Biochemist: The target is the flagellar protein FliT from Bacillus, and the binder is an antibody Fv.

Target sequence: MDKNPSSVEGLIFQTHIQRLQELMAKFVEETITKEEWKELWKLNEQCIEMMASTLEDTNKLSMKESLIPKDESQTLIKLLHESVQKVKNSNKRMEDFFD

Starting design: VH: QVQLEQSGAEVKKPGSSVKVSCKASGPISRRYAISWVRQAPGQGLEWMGRIIAFLDITNYAQKFQGRVTFTADKSTATSYMELRSLKSEDTAVYYCARATPPFLYDVIDVWGLGTTVTVSS VL: DIVMTQSPLSLPVIPGEPASISCRSSQSNLLQKYLQPLDWYLQKPGQSPQLLIYLVSYRLSGVPDRFSGSGSGTDFTLTISRVEAEDVGVYYCLQEFSPNQLTFGGGTKLEIK

Folding the sequences together gives this model.
Amino acid sequence: MDKNPSSVEGLIFQTHIQRLQELMAKFVEETITKEEWKELWKLNEQCIEMMASTLEDTNKLSMKESLIPKDESQTLIKLLHESVQKVKNSNKRMEDFFD
Amino acid sequence: QVQLEQSGAEVKKPGSSVKVSCKASGPISRRYAISWVRQAPGQGLEWMGRIIAFLDITNYAQKFQGRVTFTADKSTATSYMELRSLKSEDTAVYYCARATPPFLYDVIDVWGLGTTVTVSS
Amino acid sequence: DIVMTQSPLSLPVIPGEPASISCRSSQSNLLQKYLQPLDWYLQKPGQSPQLLIYLVSYRLSGVPDRFSGSGSGTDFTLTISRVEAEDVGVYYCLQEFSPNQLTFGGGTKLEIK
């Protein structure tokens, strides 16, 4: 979710996403190091949590102001929840991928 | 180089089951996800689901939920796809493909050669 | 149901000319604001699909730089700046919407006039 572009939180999140993409590319190209692998998983978890927080805040505002249909909001929340669960279910075991 | 070796072609009757194997090369390959994708004759690609044996995780596309089962033998780096209650519409080439572990999304980067399954009465 | 719609279905091209293939999703993806999980594949005649581009615009090592990807939201484009004979085949986009929902586009057949 895009926060205020000028906010410090928004800039930090964009920086995290850019680094995550770079690390995913290193993994795909088989050039990722063990330390970069651990960084990838930490960033992945952080990005998911920041997205979940942003979506929850947006949903509260939308529901309070009746700006977005409930069905659309619930679909987005469901998809995000599935993604969060995928990462959390995987995170601890994947830190040892190269051990 | 990662390589995915699939079992040979199958001819099946409607109502039966088929089990296709997919063996990945090298120890690191056991820690990747394996996706299953099929392609009916003259048609496009259809994602069936994935298995991440290292994590004991399976995910099935809704269309195949209840009809397909993915399993794996970690000692041989071999994954299996079993599709039950076969219909003629299940005639297709079945691919296994390696995918990145469960980041925010999967990147499917190495494909097997495919296994032709023909379902006919 | 989430649908990925590709156009055109068939794309005849003169060698050396550019080509452009469109992929559009019927539904937005939560990840699109942060990651855009859209990948492109080529299936050459008689072969398995091969990955060309991932994350909209990241070119896999070994893929010629005449291939580029772009787009955001629900609209994505694969561009080939100068088509070569070896580029013939069927191009597919793929997007992951959730752990249980990966959807391919219907395919675009690139062929030489």
């Amino acid at each position: 979710m895009d926060k205020n572009p000028s906010s410090v939180e928004g800039l930090i999140f964009q920086t995290h996403i850019q680094r995550l993409q770079e690390l995913m590319a290193k993994f795909v190209e088989e050039t990722i190091t063990k330390e970069e692998w651990k960084e990838l998983w930490k960033l992945n978890e952080q990005c998911i949590e920041m997205m979940a927080s942003t979506l929850e805040d947006t949903n509260k505002l939308s529901m309070k102001e009746s700006l977005i249909p409930k069905d659309e909001s619930q679909t987005l929340i469901k998809l995000l929840h599935e993604s969060v669960q995928k990462v959390k279910n995987s995170n601890k075991r994947m830190e040892d991928f190269f051990d | 180089q990662v390589q995915l070796e699939q079992s040979g072609a199958e001819v099946k009757k409607p109502g039966s089951s088929v089990k296709v194997s997919c063996k990945a090369s090298g120890p690191i390959s056991r820690r990747y996800a394996i996706s299953w994708v099929r392609q009916a004759p003259g048609q496009g690609l259809e994602w069936m689901g994935r298995i991440i044996a290292f994590l004991d995780i399976t995910n099935y596309a809704q269309k195949f939920q209840g009809r397909v089962t993915f399993t794996a033998d970690k000692s041989t780096a071999t994954s299996y796809m079993e599709l039950r209650s076969l219909k003629s519409e299940d005639t297709a080439v079945y691919y296994c493909a390696r995918a990145t572990p469960p980041f925010l999304y999967d990147v499917i980067d190495v494909w097997g050669l495919g296994t032709t399954v023909t379902v006919s009465s | 149901d989430i649908v990925m719609t590709q156009s055109p279905l068939s794309l005849p091209v003169i060698p050396g000319e550019p080509a452009s293939i469109s992929c559009r999703s019927s539904q937005s993806n939560l990840l699109q604001k942060y990651l855009q999980p859209l990948d492109w594949y080529l299936q050459k005649p008689g072969q398995s699909p091969q990955l060309l581009i991932y994350l909209v615009s990241y070119r896999l090592s070994g893929v010629p730089d005449r291939f580029s990807g772009s787009g955001s939201g629900t609209d994505f484009t694969l561009t080939i700046s100068r088509v070569e004979a070896e580029d013939v085949g069927v191009y597919y986009c793929l997007q992951e919407f959730s752990p249980n929902q990966l959807t391919f586009g219907g395919g675009t057949k690139l062929e030489i006039k």

Where is the site?

Structural biologist: It is mostly helical, with hydrophobic residues such as Met24, Phe27 and Trp41 alongside charged ones such as Glu30 and Lys86. None of these binders has been made or assayed, so all structures and binding effects are predictions. Binder residues carry a VH or VL label, and the rest belong to FliT. Numbering is sequential along each chain.

Biochemist: The first trial changes VL leucine 60 to tryptophan, in CDR-L2, where the leucine only grazes Val28 and Glu29. Is it worse at binding than the parent, meaning the best design so far?

Structural biologist: Yes, it is predicted to be far worse. The variant cannot be placed reliably on FliT, so its contacts are unknown. The bulky indole may not fit here.

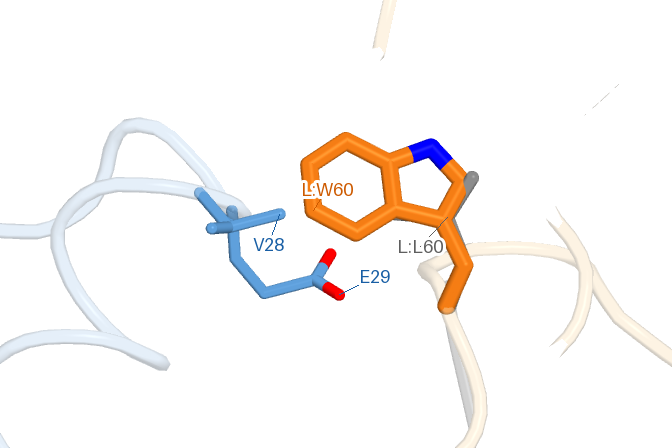
VL leucine 60 to tryptophan, laid onto the parent's pose near Val28 and Glu29, with the old side chain gray, the new one orange and target residues blue. Throughout, dashed lines are the polar contacts of just the one model drawn; the discussion ignores those that don't recur across predictions.

Biochemist: Next door, VL Ser61 makes a backbone hydrogen bond to Glu29. Is VL serine 61 to leucine a downgrade?

Structural biologist: No, it is essentially a lateral move in the predictions, and the parent stays. The leucine has no lasting contact, and VH Pro101 loses Trp37, so both interactions seem dispensable.

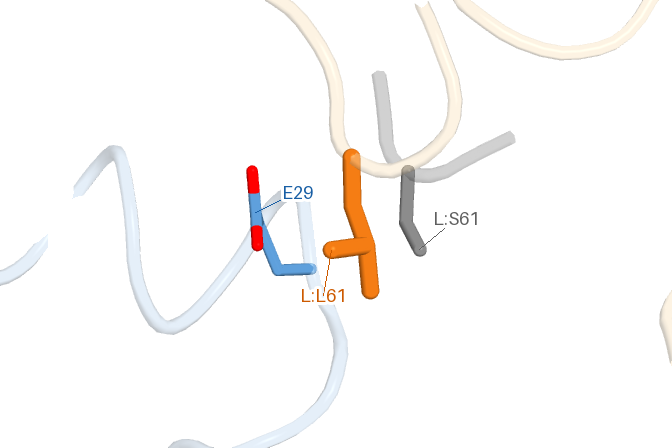
VL serine 61 to leucine, with target Glu29.

Biochemist: In CDR-L1, VL Leu30 rests against FliT's Leu55 and Leu80. Does VL leucine 30 to proline make a weaker binder?

Structural biologist: Not weaker, just equivalent by prediction, so it is not adopted. Proline meets Leu76 and Leu79, VH Pro101 reaches Phe97, and VH Arg31 hydrogen bonds to the backbones of Asp96 and Asp99. One hydrophobic patch may simply substitute for another.

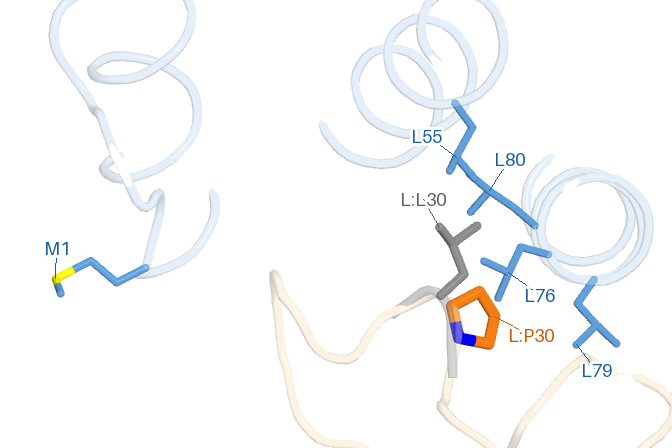
VL leucine 30 to proline, with target Leu55, Leu76, Leu79 and Leu80.

Biochemist: VH Phe103, in CDR-H3, sits among Met24, Phe27, Leu40 and Trp41. Would you keep or drop VH phenylalanine 103 to leucine?

Structural biologist: Either way, predicted binding hardly shifts, and the parent stays. Leucine holds those partners except Phe27, while VH Pro101 loses Trp37. A smaller hydrophobic side chain apparently suffices.

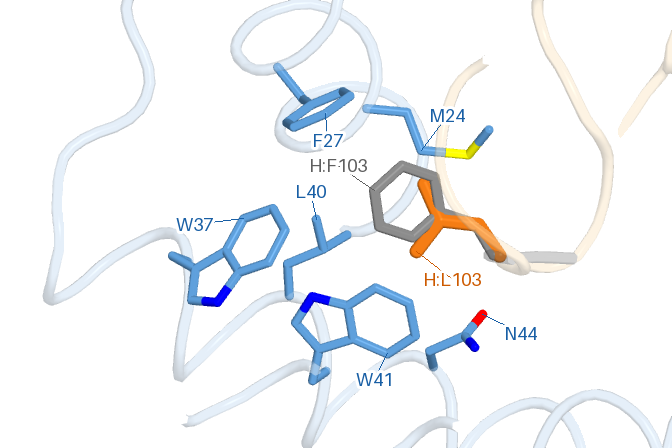
VH phenylalanine 103 to leucine, with target Met24, Phe27, Leu40 and Trp41.

Biochemist: In the same loop, VH Tyr105 lies against Met24. How does binding shift, if at all, with VH tyrosine 105 to phenylalanine?

Structural biologist: Predicted binding shifts upward, and this becomes the parent. The ring still meets Met24, and shedding the hydroxyl may make it easier to bury. The contacts alone don't explain the gain, since VH Pro101 loses Trp37, VH Leu104 loses Met51 and VL Leu35 loses Gln21.

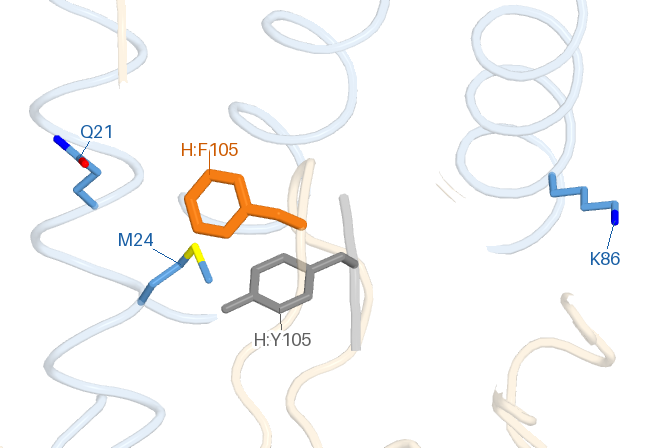
VH tyrosine 105 to phenylalanine, with target Gln21, Met24 and Lys86.

Biochemist: VL Leu60 still just brushes Val28 and Glu29. Is VL leucine 60 to glutamine worse than the new parent?

Structural biologist: Yes, computed binding is far worse. Glutamine finds no stable partner and the pose shifts, bringing VH Ser29 to Val28 and Glu30 but taking VH Tyr32 off Phe27 and VH Phe54 off Trp41. Since both bulky and polar replacements fare badly, leucine may help seat the loop.

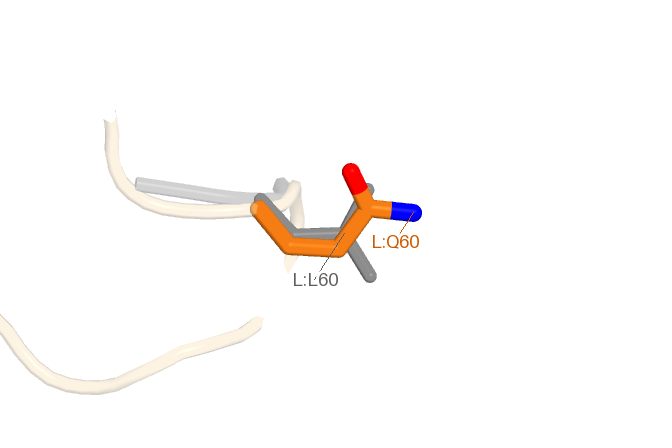
VL leucine 60 to glutamine, with the parent laid onto the new pose and no target residue close enough to draw.

Biochemist: The framework residue VL Tyr54 contacts Ala25 and Val28. Should VL tyrosine 54 to asparagine count as a downgrade?

Structural biologist: Yes, a large predicted downgrade. The binder takes a different pose, with asparagine only skimming Gln21. A short amide probably cannot replace a broad ring over those small nonpolar side chains.

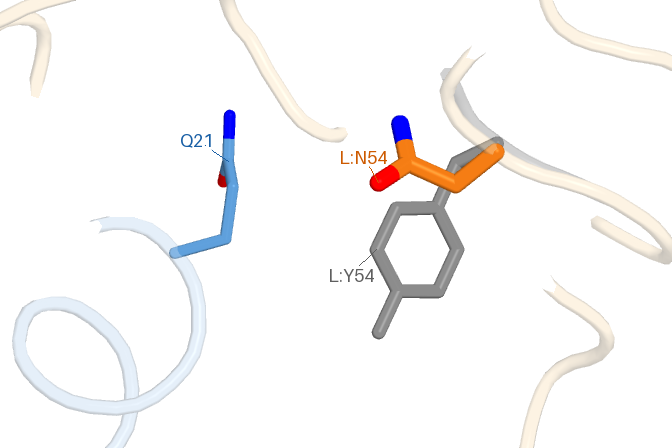
VL tyrosine 54 to asparagine near target Gln21, with the parent laid onto the new pose.

Biochemist: VL Tyr58, in CDR-L2, leans on Ala25. Does VL tyrosine 58 to phenylalanine weaken the binder?

Structural biologist: Yes, it is expected to bind much more weakly. The ring touches Gln21 and Ala25, while VL Pro99 loses Leu79, which hardly explains so large a drop. The hydroxyl may suit this partly polar surface, given the tyrosine's hydrogen bond to Gln21 in the starting design.

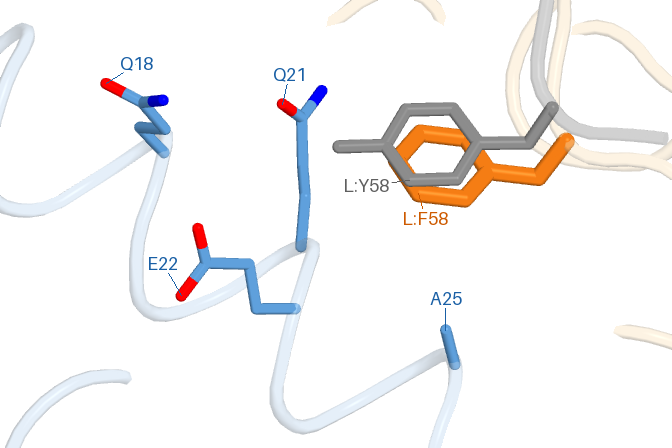
VL tyrosine 58 to phenylalanine, with target Gln18, Gln21, Glu22 and Ala25.

Biochemist: In CDR-H2, VH Ile57 lies along Lys86. Would you keep VH isoleucine 57 to aspartate or drop it?

Structural biologist: Drop it; modelled binding suffers. Aspartate scarcely reaches Lys86 and Ser90, forming no salt bridge. VH Phe54 and VH Leu55 leave Trp41, the latter for Arg93 and Met94. Nonpolar contact with the lysine's carbon chain may matter more than matching its charge.

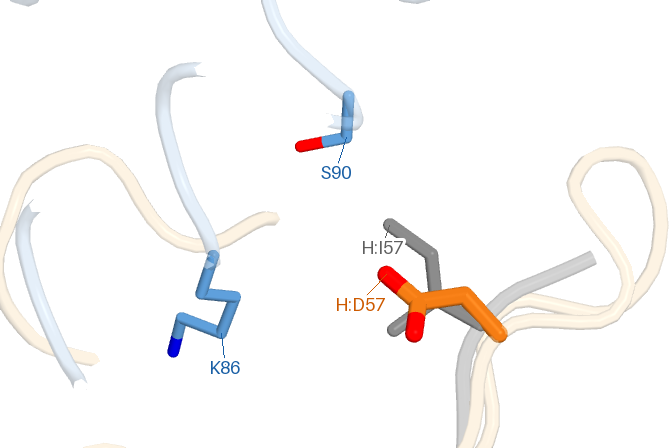
VH isoleucine 57 to aspartate near target Lys86 and Ser90, with the parent laid onto the new pose.

Biochemist: VH Tyr32, in CDR-H1, touches Phe27. How does binding move with VH tyrosine 32 to histidine?

Structural biologist: It doesn't move appreciably in the predictions, so tyrosine stays. Histidine also meets Phe27, suggesting that either flat ring serves.

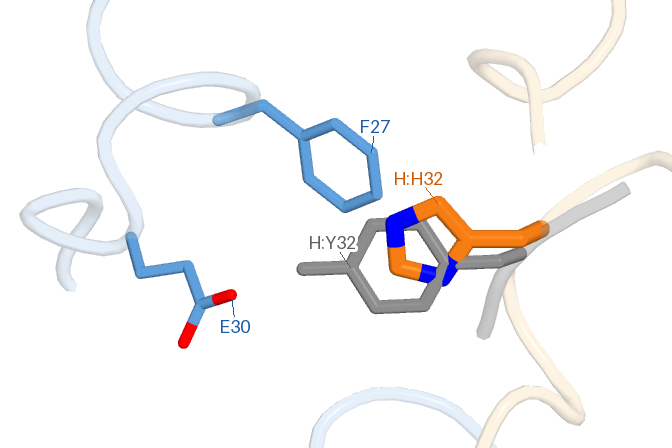
VH tyrosine 32 to histidine, with target Phe27 and Glu30.

Biochemist: Back at the contact with Lys86, is VH isoleucine 57 to glutamate worse than the parent?

Structural biologist: Yes, it is predicted to bind worse. Glutamate forms a salt bridge with Arg93, but the pose shifts and VH Phe54 and VH Leu55 again leave Trp41. Both acids seem to draw the loop away from useful hydrophobic packing.

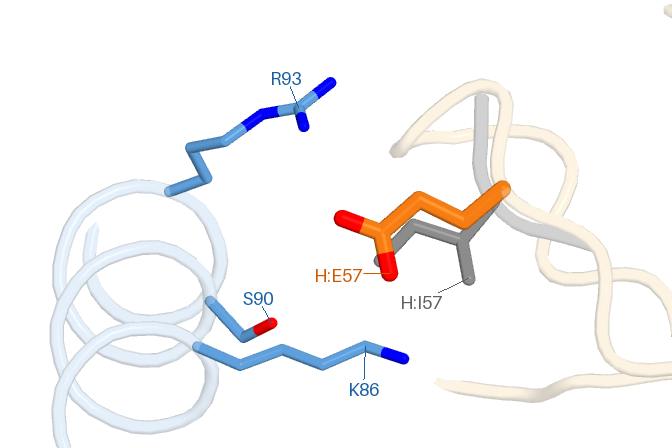
VH isoleucine 57 to glutamate near target Lys86, Ser90 and Arg93, with the parent laid onto the new pose.

Biochemist: VH Arg98, at the base of CDR-H3, forms a salt bridge with Glu30. Is VH arginine 98 to tyrosine a downgrade?

Structural biologist: Yes, a severe one by prediction. Tyrosine makes no consistent contact, and VH Tyr32 and VH Pro101 lose Phe27, though VL Leu30 gains Thr54. The charge pair probably anchors the neighbouring packing, which a neutral ring would struggle to do.

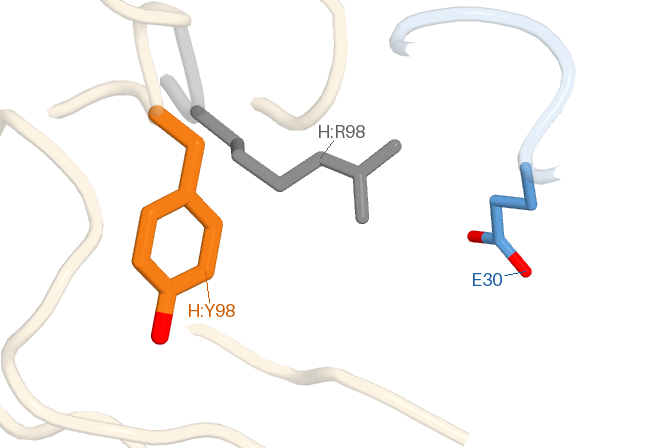
VH arginine 98 to tyrosine, with target Glu30.

Biochemist: In CDR-L3, VL Pro99 sits against Leu79. Does VL proline 99 to leucine give a weaker binder?

Structural biologist: Yes, weaker as modelled. Although larger, leucine only grazes Leu79 and Ser83. Proline's constrained backbone may be what holds the loop against the helix.

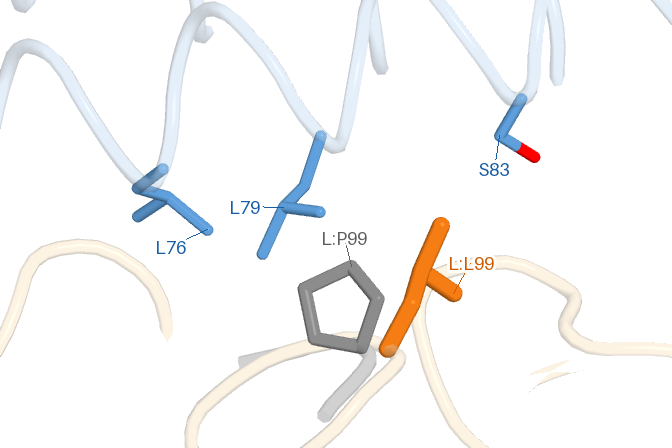
VL proline 99 to leucine, with target Leu76, Leu79 and Ser83.

Biochemist: VH Ile28, in CDR-H1, has only glancing contact with Glu30 and Asp99. Do you keep or drop VH isoleucine 28 to leucine?

Structural biologist: Either would do; computed binding is about the same, and the parent stays. Leucine brushes Phe98 and Asp99, VH Arg30 hydrogen bonds to the Asp96 backbone, and VH Leu104 regains Met51. A conservative mutation at the rim plausibly matters little.

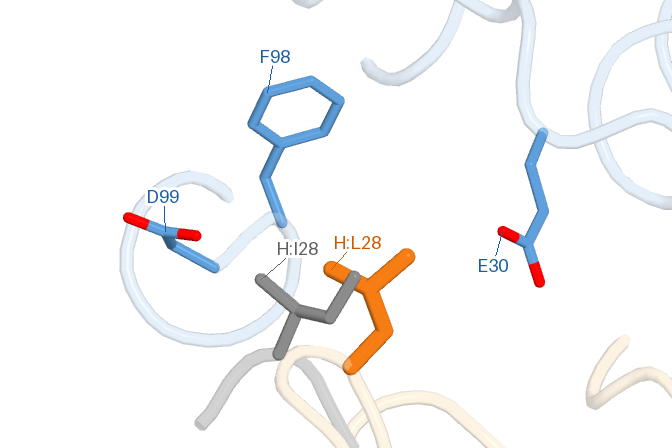
VH isoleucine 28 to leucine, with target Glu30, Phe98 and Asp99.

Biochemist: In the parent's CDR-H3, VH Leu104 contacts Cys47 and Ile48. How does binding shift with VH leucine 104 to phenylalanine?

Structural biologist: It is predicted to shift upward, and this variant becomes the parent. The ring reaches Met51 and Leu80, perhaps filling the hydrophobic space between helices more fully. VH Pro102 also gains Met24 and Phe27, and VH Phe54 gains Trp37, while VH Arg31 loses Phe97.

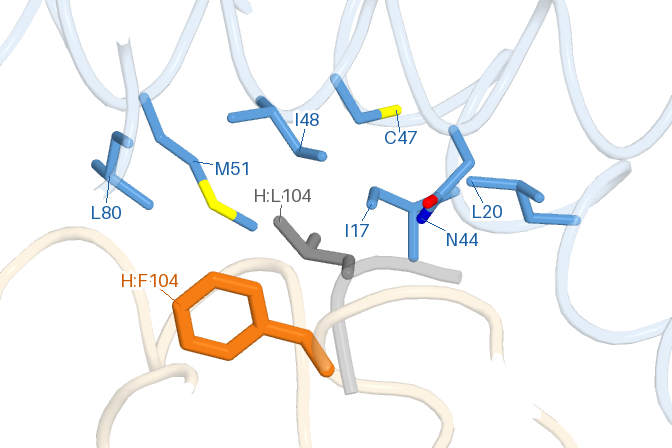
VH leucine 104 to phenylalanine, with target Cys47, Ile48, Met51 and Leu80.

Biochemist: Nearby, VH Pro101 now nestles against Phe27 and Trp41. Is VH proline 101 to lysine worse at binding?

Structural biologist: Yes, far worse in the predictions. Lysine hardly meets Phe27, VH Phe54 trades Trp37 for Met94, and VH Phe103 loses its backbone hydrogen bond to Asn44. VH Lys74 also approaches the like-charged Arg93. A flexible, charged residue probably suits neither the loop's shape nor this nonpolar patch.

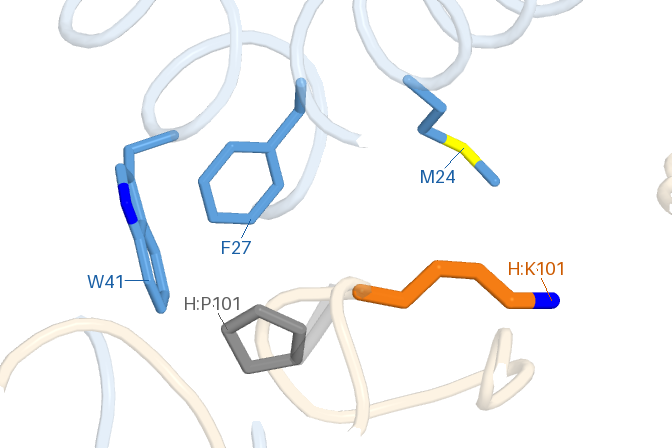
VH proline 101 to lysine, with target Met24, Phe27 and Trp41.

Biochemist: VH Pro102 fits among Met24, Phe27, Leu40 and Trp41. Should VH proline 102 to threonine be considered a downgrade?

Structural biologist: Yes, a predicted downgrade. Threonine keeps Met24 and Leu40 and adds Asn44, but gives up the aromatic partners, while VL Lys33 loses Pro5. Proline's nonpolar ring likely matches those aromatic faces better.

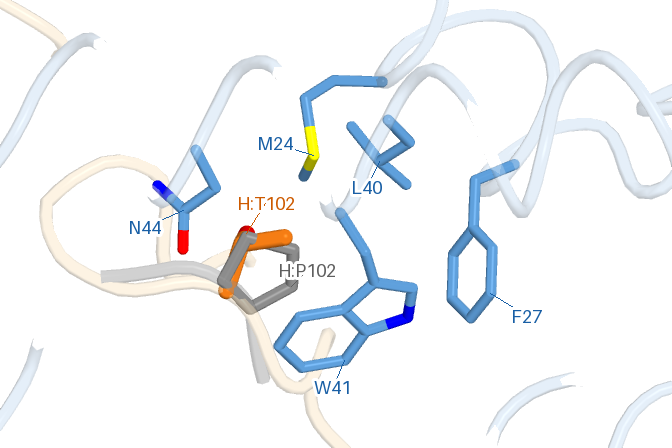
VH proline 102 to threonine, with target Met24, Phe27, Leu40, Trp41 and Asn44.

Biochemist: VH Arg30, in CDR-H1, hydrogen bonds to the backbone of Asp99. Does VH arginine 30 to asparagine make the binder weaker?

Structural biologist: Not weaker, just equivalent as computed, so the parent stays. Asparagine lightly touches Phe97, and VL Tyr58 gains Gln21. A bond to FliT's possibly mobile chain end may be worth little.

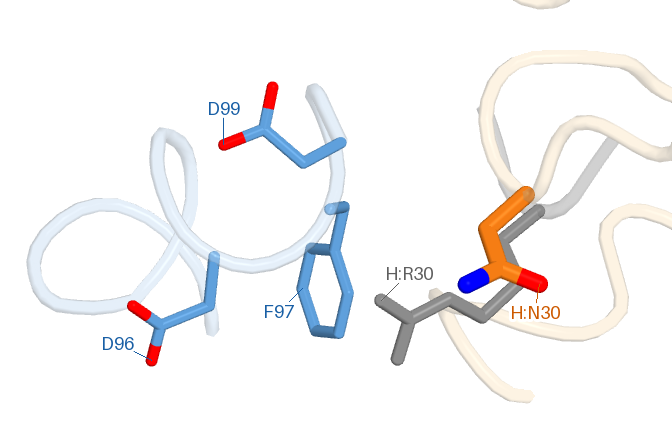
VH arginine 30 to asparagine, with target Asp96, Phe97 and Asp99.

Biochemist: Which design comes out best overall?

Structural biologist: The one combining VH tyrosine 105 to phenylalanine with VH leucine 104 to phenylalanine. It is predicted to bind far better than the start, and its interface is modelled with confidence.

Final design: VH: QVQLEQSGAEVKKPGSSVKVSCKASGPISRRYAISWVRQAPGQGLEWMGRIIAFLDITNYAQKFQGRVTFTADKSTATSYMELRSLKSEDTAVYYCARATPPFFFDVIDVWGLGTTVTVSS VL: DIVMTQSPLSLPVIPGEPASISCRSSQSNLLQKYLQPLDWYLQKPGQSPQLLIYLVSYRLSGVPDRFSGSGSGTDFTLTISRVEAEDVGVYYCLQEFSPNQLTFGGGTKLEIK

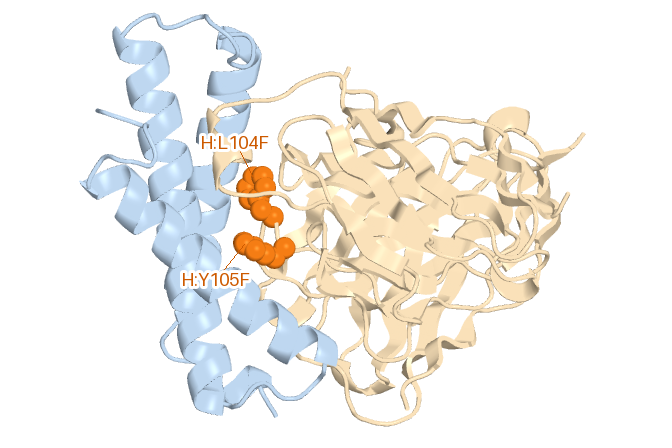
The whole final complex, with FliT pale blue, the binder pale orange and the changed side chains, VH Phe104 and VH Phe105, as orange spheres.

Biochemist: So what does FliT want from a binder?

Structural biologist: The predictions favor a hydrophobic CDR-H3, with VH Pro101 and VH Pro102 against Phe27 and Trp41, VH Phe104 reaching Met51 and Leu80, and VH Phe105 against Leu20, Gln21 and Met24. Around that core, they favor positive VH Arg98 paired with Glu30, nonpolar VH Ile57 along Lys86, and VL Pro99 at Leu79. Near Ala25 and Val28, they prefer the ring of VL Tyr54, VL Tyr58 with its hydroxyl, and VL Leu60 despite its scant contact.

They tolerate the replacements tried at VH positions 28, 30, 32 and 103 and VL positions 30 and 61, without benefit. They argue against replacing the interface prolines, removing the Glu30 salt bridge, putting an acid at VH position 57, or adding bulk or polarity at VL position 60. Extra hydrophobicity depends on location: losing a tyrosine hydroxyl improves predicted binding at VH position 105 but sharply reduces it at VL position 58.